# Design review of a helical minibinder against HolC

## The starting design and how it sits

The starting design is an 83-residue helical minibinder against HolC from Aquaspirillaceae. All structures here are computed, and the outcomes describe the quality of a predicted interface, with no experiment behind them.

Target sequence: MTRVDFYHHVADPLSFACKLTRTVIGKGERLTVLFADEAALGAFDTRLWSVPAQGFVPHVRLDDPLAAETPVLLATSLPEVPPTGVLLNLSLGEPAGFPAWPRILEIVGEDAGQLDRAREVARAYKRAGLDTVYHDMTGK

Starting binder sequence: MTPAEKRAKLKDDTARALRILDVAIILFKRKVAEAKGANSPKLKAVQALLKGFKEDKAEVKKLAAEGNEDALRKLLFKIFGIR

The predicted pose of the binder on its target:
């Protein structure tokens, strides 16, 4: 059954997303990150490789020839047969085919629009019977 | 975990780390070429990252060949967060 981890009260979602990406890869998992648009993907791409203090995490777009060998995959849409591993949903929408993923990570900032969209996505997960766990990131 | 299981995990983690570093090196050779072609102000940063990946790969291979398991575990944790 798909497990969903909601990280909420996140002051800086982009920074937290990069940290979470490193954590997932450190555990030996593969990660697919879903974005709402190309601008969001570009911002994450820039942020993820621009801070080498804890090492660089190799990442490519899902359609890159290196995708099969790369631990982090970036996309604005998901294929019918998703990559294995963890999905980090940064689109703030309901991921297409979400029950097929063994694990989904959600990050919720403090912006009212993001909160509203996150509630809608959480409702979809709950209707599907997914195991949802919430992590309060206040002060973190 | 038994000593044999710890050694097997370390062997697997090392192989995975080397594959990831190989991908990083290929990717950053592409990024260096792109940065040169565009006369990008990011060229020095991209070159520094490429150099770092090559050095990390060499050090992982060196520690593995020496059988220095404690140093290898520490290096894999530093680079990738692998425990």
């Amino acid at each position: 059954m798909t497990r969903v981890d909601f990280y909420h009260h996140v002051a800086d979602p982009l920074s937290f997303a990069c940290k979470l990406t490193r954590t997932v890869i450190g555990k030996g998992e593969r990660l697919t990150v879903l974005f709402a648009d190309e601008a969001a993907l570009g911002a994450f791409d820039t942020r993820l490789w621009s801070v080498p203090a804890q090492g660089f995490v190799p990442h490519v777009r899902l359609d890159d020839p290196l995708a099969a060998e790369t631990p982090v995959l970036l996309a604005t849409s998901l294929p019918e047969v998703p990559p294995t591993g963890v999905l980090l949903n940064l689109s703030l929408g309901e991921p297409a085919g979400f029950p097929a993923w063994p694990r989904i990570l959600e990050i919720v900032g403090e912006d009212a629009g993001q909160l509203d969209r996150a509630r809608e996505v959480a409702r979809a997960y709950k209707r599907a019977g997914l195991d949802t766990v919430y992590h309060d990131m206040t002060g973190k | 975990m038994t000593p044999a299981e710890k050694r097997a995990k370390l062997k697997d983690d090392t192989a995975r780390a080397l594959r990831i570093l190989d991908v990083a090196i290929i990717l950053f050779k592409r990024k260096v070429a792109e940065a040169k072609g565009a006369n990008s102000p990011k060229l020095k940063a991209v070159q520094a990252l490429l150099k770092g990946f090559k050095e990390d790969k060499a050090e992982v291979k060196k520690l593995a060949a020496e059988g220095n398991e404690d140093a290898l575990r520490k290096l894999l944790f530093k680079i990738f967060g692998i425990r």

Binder helix 1 lies across a stretch of HolC made mostly of loops. Its Arg16 rests against target Gly28, Ile20 and Ala24 flank target Pro58, and Val23 meets target Glu69 and Thr70. Further along, binder Ile26, Leu27 and Phe28 touch target Leu66, Val60 and Phe56 respectively, and Arg30 forms a salt bridge with target Asp64. From helix 2, binder Lys42, Val46 and Leu49 gather around target Trp49, while Phe53 leans on target Phe56.

## The first part of helix 1

The first candidate, R16Y, leaves predicted binding unchanged. Binder Arg16 lies against target Gly28, whereas the tyrosine only grazes target Ile25 and Pro71, and binder Val23 loses touch with target Thr70. The ring seems to offer no net advantage, so arginine stays.

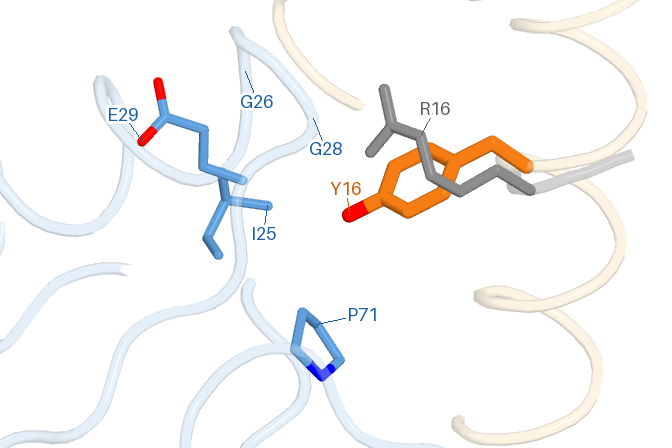
R16Y near target Ile25, Gly28 and Pro71, with the old side chain in gray, the new one in orange and target residues in blue. Dashes in these pictures mark polar contacts in a single prediction; some don't hold up in repeat predictions, and the text doesn't count them.

P3E is predicted to be harmless. Neither proline nor glutamate makes a lasting target contact from the start of helix 1, which probably explains the indifference. The mutation is not carried forward.

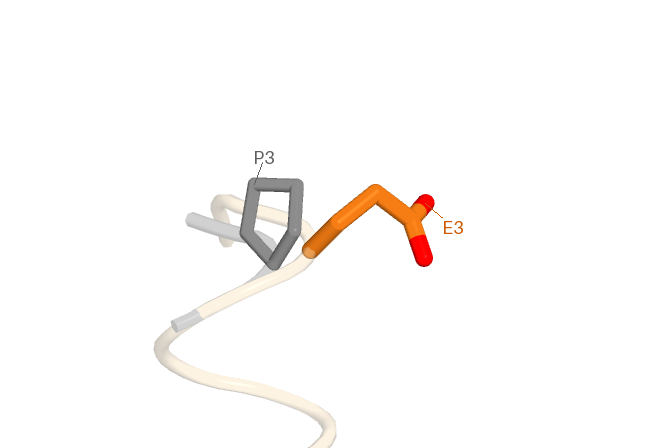
P3E, with no target residue close enough to be drawn.

With V23L, predicted affinity is about the same. The longer binder side chain keeps target Thr70 and exchanges Glu69 for Pro58, while binder Ile26 comes away from target Leu66. The changes may cancel, and valine remains.

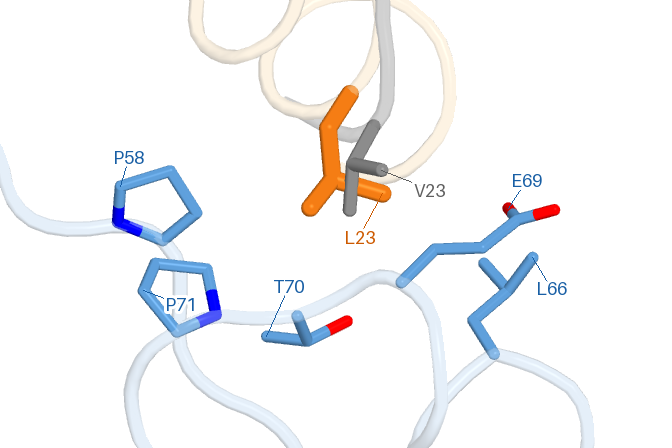
V23L among target Pro58, Leu66, Glu69 and Thr70.

I20M outperforms the starting design in silico by a wide margin. Binder Ile20 sits against target Pro58, but the longer, unbranched methionine reaches target Pro71. Elsewhere, binder Leu27 gains target Trp49, and the backbone of binder Lys78 and Ile79 forms hydrogen bonds with target Arg22. Methionine plausibly lets the binder settle in a way that engages helix 3. This becomes the best design so far.

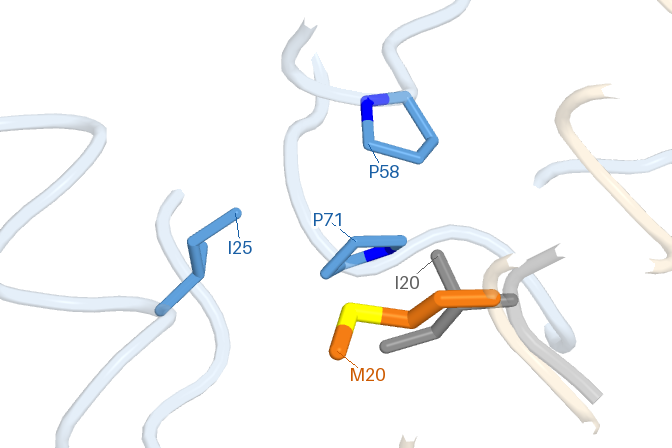
I20M beside target Ile25, Pro58 and Pro71.

## Around target Trp49, Phe56 and Leu66

K31M, on helix 1, is predicted to impair binding severely. Both side chains touch target Trp49, so that contact does not explain the result. Binder Met20 gains target Pro58, and Ile79 makes a backbone hydrogen bond with target Phe56, but Lys78 and Ile79 lose their bonds to target Arg22. Removing the charged tip may shift the whole binder, and lysine stays.

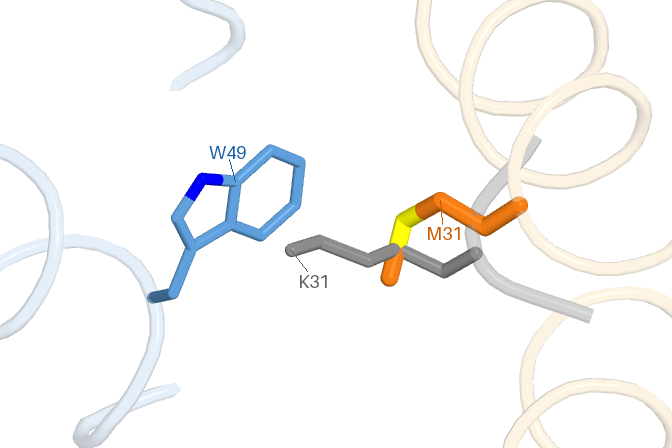
K31M next to target Trp49.

Predicted binding is unchanged by F53Y on helix 2. The phenylalanine contacts target Ala53 and Phe56; tyrosine keeps the aromatic contact and makes a hydrogen bond to the Ala53 backbone. That bond may only repay the cost of taking a hydroxyl out of water, and the mutation is set aside.

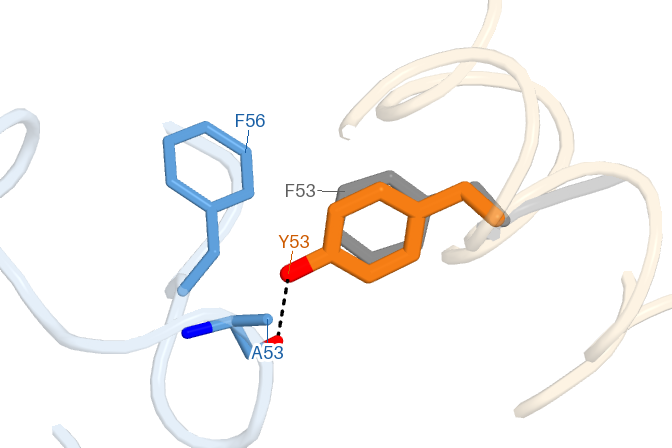
F53Y with target Ala53 and Phe56.

K31Q performs on a par with the best design so far in silico and is not adopted. Glutamine lies against target Trp49 as lysine does. Taken with the methionine result, this suggests that binder position 31 benefits from a polar tip but does not need a positive charge.

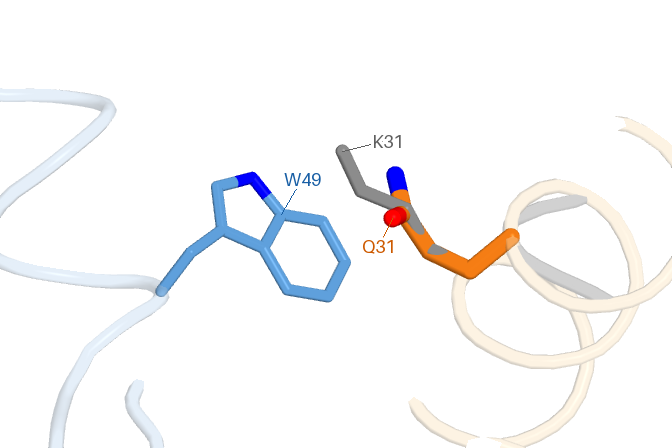
K31Q next to target Trp49.

For I26Q, predicted affinity is much lower, and isoleucine is kept. Either helix 1 residue touches target Leu66, though an amide is a poorer partner for leucine. Binder Lys78 and Ile79 again let go of target Arg22, while Met20 gains target Pro58 and both Ile79 and Phe80 engage target Phe56. The resemblance to K31M suggests a similar unfavorable shift in pose.

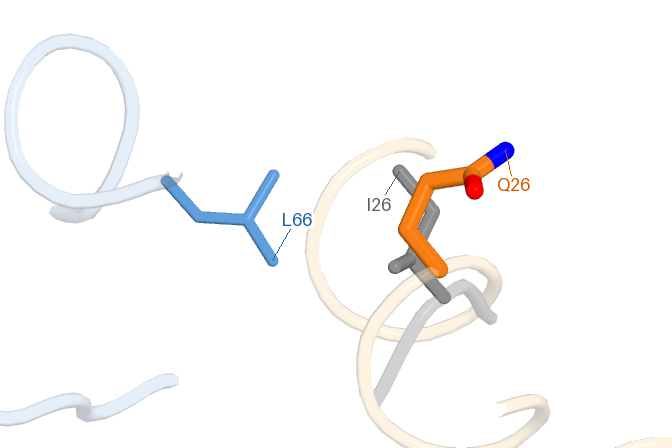
I26Q against target Leu66.

F28G is predicted to improve binding greatly. Binder Phe28, on helix 1, contacts target Trp49 and Phe56, whereas glycine merely brushes Trp49. In exchange, binder Leu49 gains target Trp49 and binder Ile82 reaches target Gly26. Glycine usually costs helix stability, so a likely reading is that the bulky ring obstructs a better overall fit. The best design so far now carries I20M and F28G.

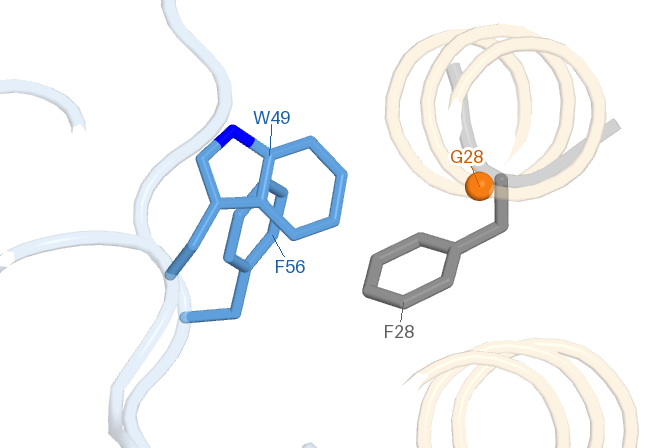
F28G facing target Trp49 and Phe56.

## Helix 3 and the binder's tail

K78E makes no appreciable difference to predicted affinity. Binder position 78 bonds to target Arg22 through its backbone before and after, which may be why even a charge reversal is tolerated. Lysine is retained.

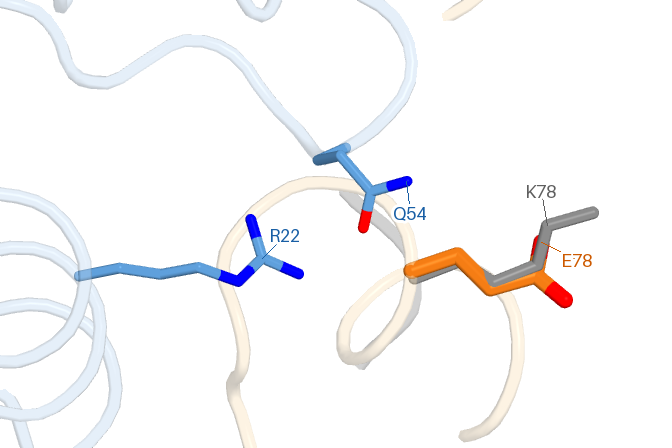
K78E near target Arg22 and Gln54.

I82T, in the binder's terminal loop, underperforms in silico and is dropped. The isoleucine's nonpolar contact with target Gly26 becomes a hydrogen bond to that residue's backbone. Binder Met20 moves from target Pro71 to Ile25 and Pro58, binder Phe80 moves from target Pro58 to Gly26, and binder Phe77 loses its backbone bond to target Arg22. The new hydrogen bond apparently does not make up for this rearrangement.

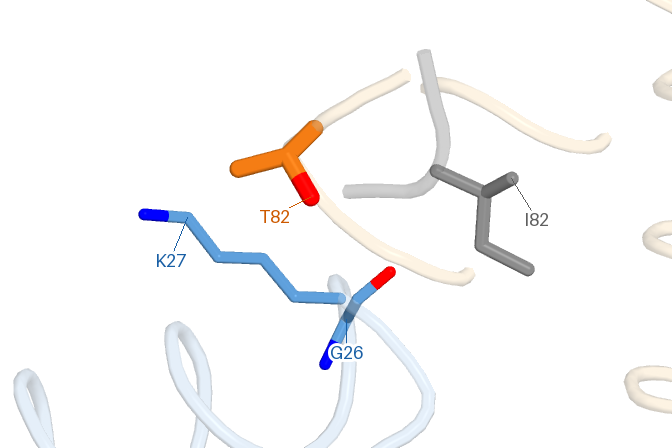
I82T near target Gly26 and Lys27, with the old binder laid onto the new pose.

F77Y is predicted to be harmless but is not taken up. The hydrogen bond to target Arg22 comes from the binder backbone and persists, so the added hydroxyl appears to have little to do.

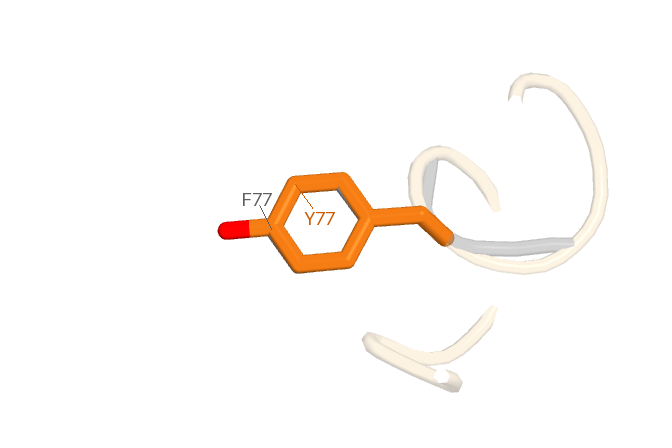
F77Y, with no target residue near enough to be drawn.

With K78Y, predicted binding is unchanged. The aromatic residue preserves the backbone bond to target Arg22, as glutamate does, and adds no steady contact of its own. The binder keeps Lys78.

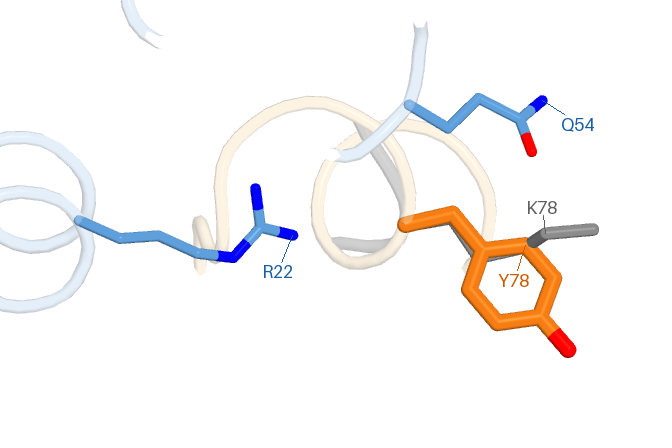
K78Y near target Arg22 and Gln54.

## Charged positions on helices 1 and 3

R30K leaves predicted affinity where it is. Binder Arg30 forms a salt bridge with target Asp64 and touches target Leu66, while lysine holds neither contact. Arginine stays, although its salt bridge seems to contribute little.

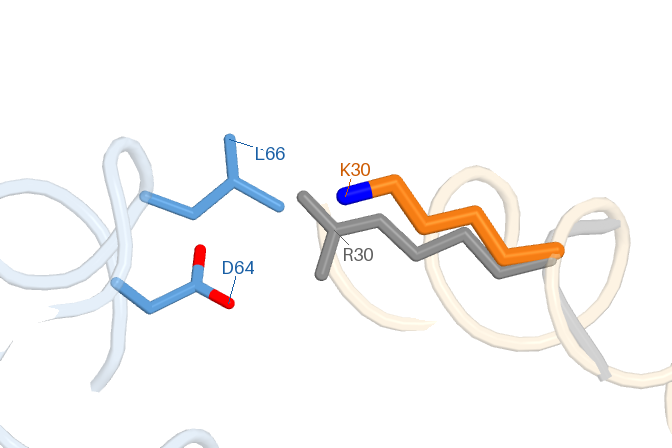
R30K with target Asp64 and Leu66.

Predicted binding is reduced by K31I, which is not kept. Like lysine, isoleucine touches target Trp49. Binder Val46 gains that tryptophan and Met20 gains target Ile25 and Pro58, but binder Phe80 and Ile82 separate from target Pro58 and Gly26. As with methionine, a nonpolar residue here seems to disturb the seating of the binder's C-terminal end.

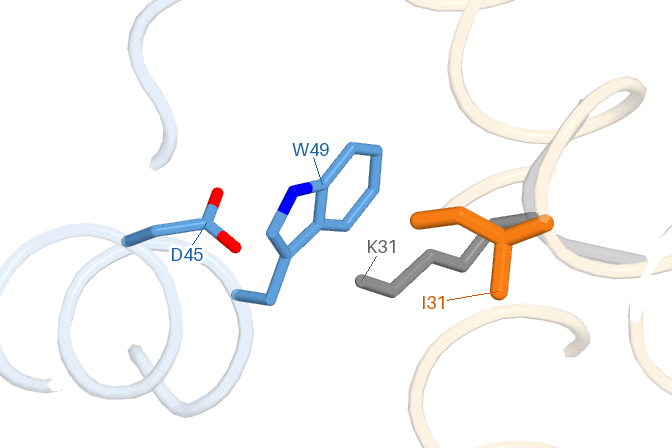
K31I beside target Asp45 and Trp49.

K78H matches the best design so far in silico without replacing it. Histidine keeps the backbone hydrogen bond to target Arg22, supporting the view that the placement of the binder's main chain matters more here than its side chain.

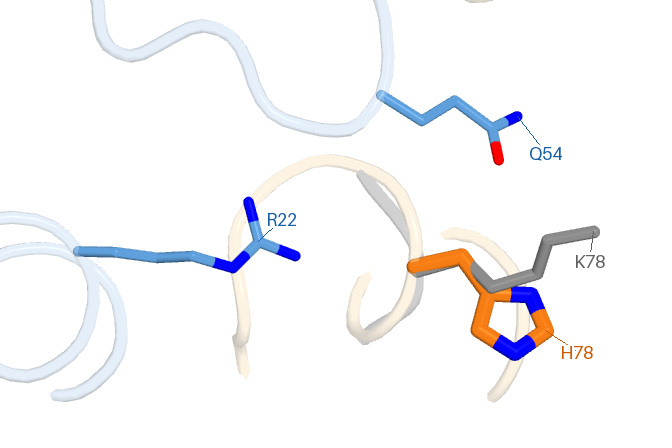
K78H near target Arg22 and Gln54.

## The patch around target Pro58 and Val60

L27I, on helix 1, is predicted to be neutral. Binder Leu27 contacts target Trp49, Pro58 and Val60; isoleucine trades Val60 for Phe56, and binder Lys31 gains a salt bridge with target Asp45. The patch seems to accept either aliphatic shape, and leucine remains.

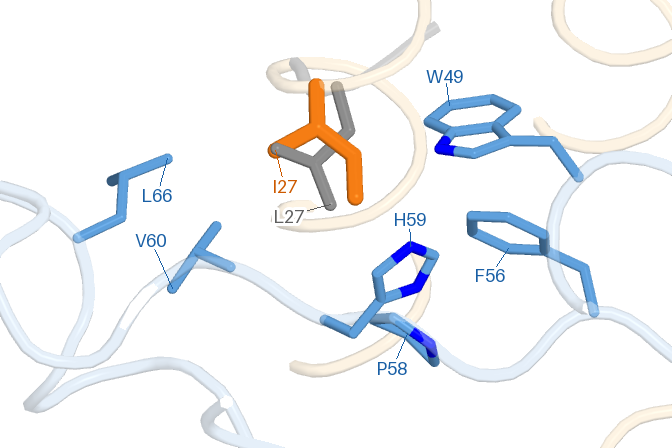
L27I among target Trp49, Phe56, Pro58 and Val60.

L27Y is predicted to be very harmful and is discarded. Tyrosine keeps target Trp49 and Val60 but exchanges Pro58 for His59, and binder Ile82 loses target Gly26. Binder Met20, Lys31 and Phe53 gain contacts with target Pro58, Asp45 and Trp49 respectively, without rescuing the candidate. The ring and its hydroxyl may be too large or too polar for a site that suits leucine and isoleucine.

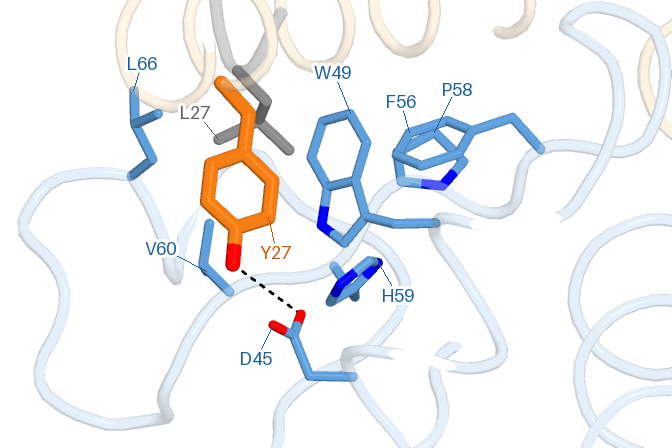
L27Y among target Trp49, Pro58, His59 and Val60.

## The interface as a whole

The best design overall carries I20M and F28G. Its predicted affinity is far higher than that of the starting design, and its interface is modelled with confidence.

Final binder sequence: MTPAEKRAKLKDDTARALRMLDVAIILGKRKVAEAKGANSPKLKAVQALLKGFKEDKAEVKKLAAEGNEDALRKLLFKIFGIR

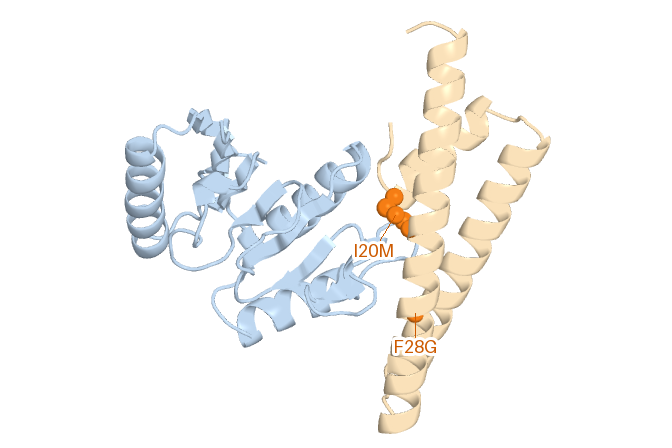
The whole final complex, with the target in pale blue, the binder in pale orange and the I20M and F28G positions as orange spheres.

The predictions favor a hydrophobic face on binder helix 1, with methionine at position 20 reaching target Pro71, isoleucine at 26 against target Leu66, and leucine or isoleucine at 27 between target Trp49 and Pro58. They prefer glycine to phenylalanine at binder position 28, though other small residues are untested, and a polar-tipped lysine or glutamine at 31 beside target Trp49.

In the final model, helix 2 adds Leu49 against target Trp49, Pro52 and Ala53, an aromatic ring at 53 against target Phe56, and a hydrogen bond from binder Asp56 to target Gln54. The backbone of binder residues 77 to 79 holds target Arg22, binder Phe80 covers target Pro58, and isoleucine is preferred to threonine at 82, beside target Gly26. Binder positions 3, 16, 23, 30, 53, 77 and 78 tolerate the mutations tried.

The predictions argue against glutamine at binder position 26, bulky rings at 27 or 28, and nonpolar replacements at 31. They favor keeping helix 3 and the tail seated against target Arg22 and Gly26 over adding isolated hydrogen bonds or salt bridges.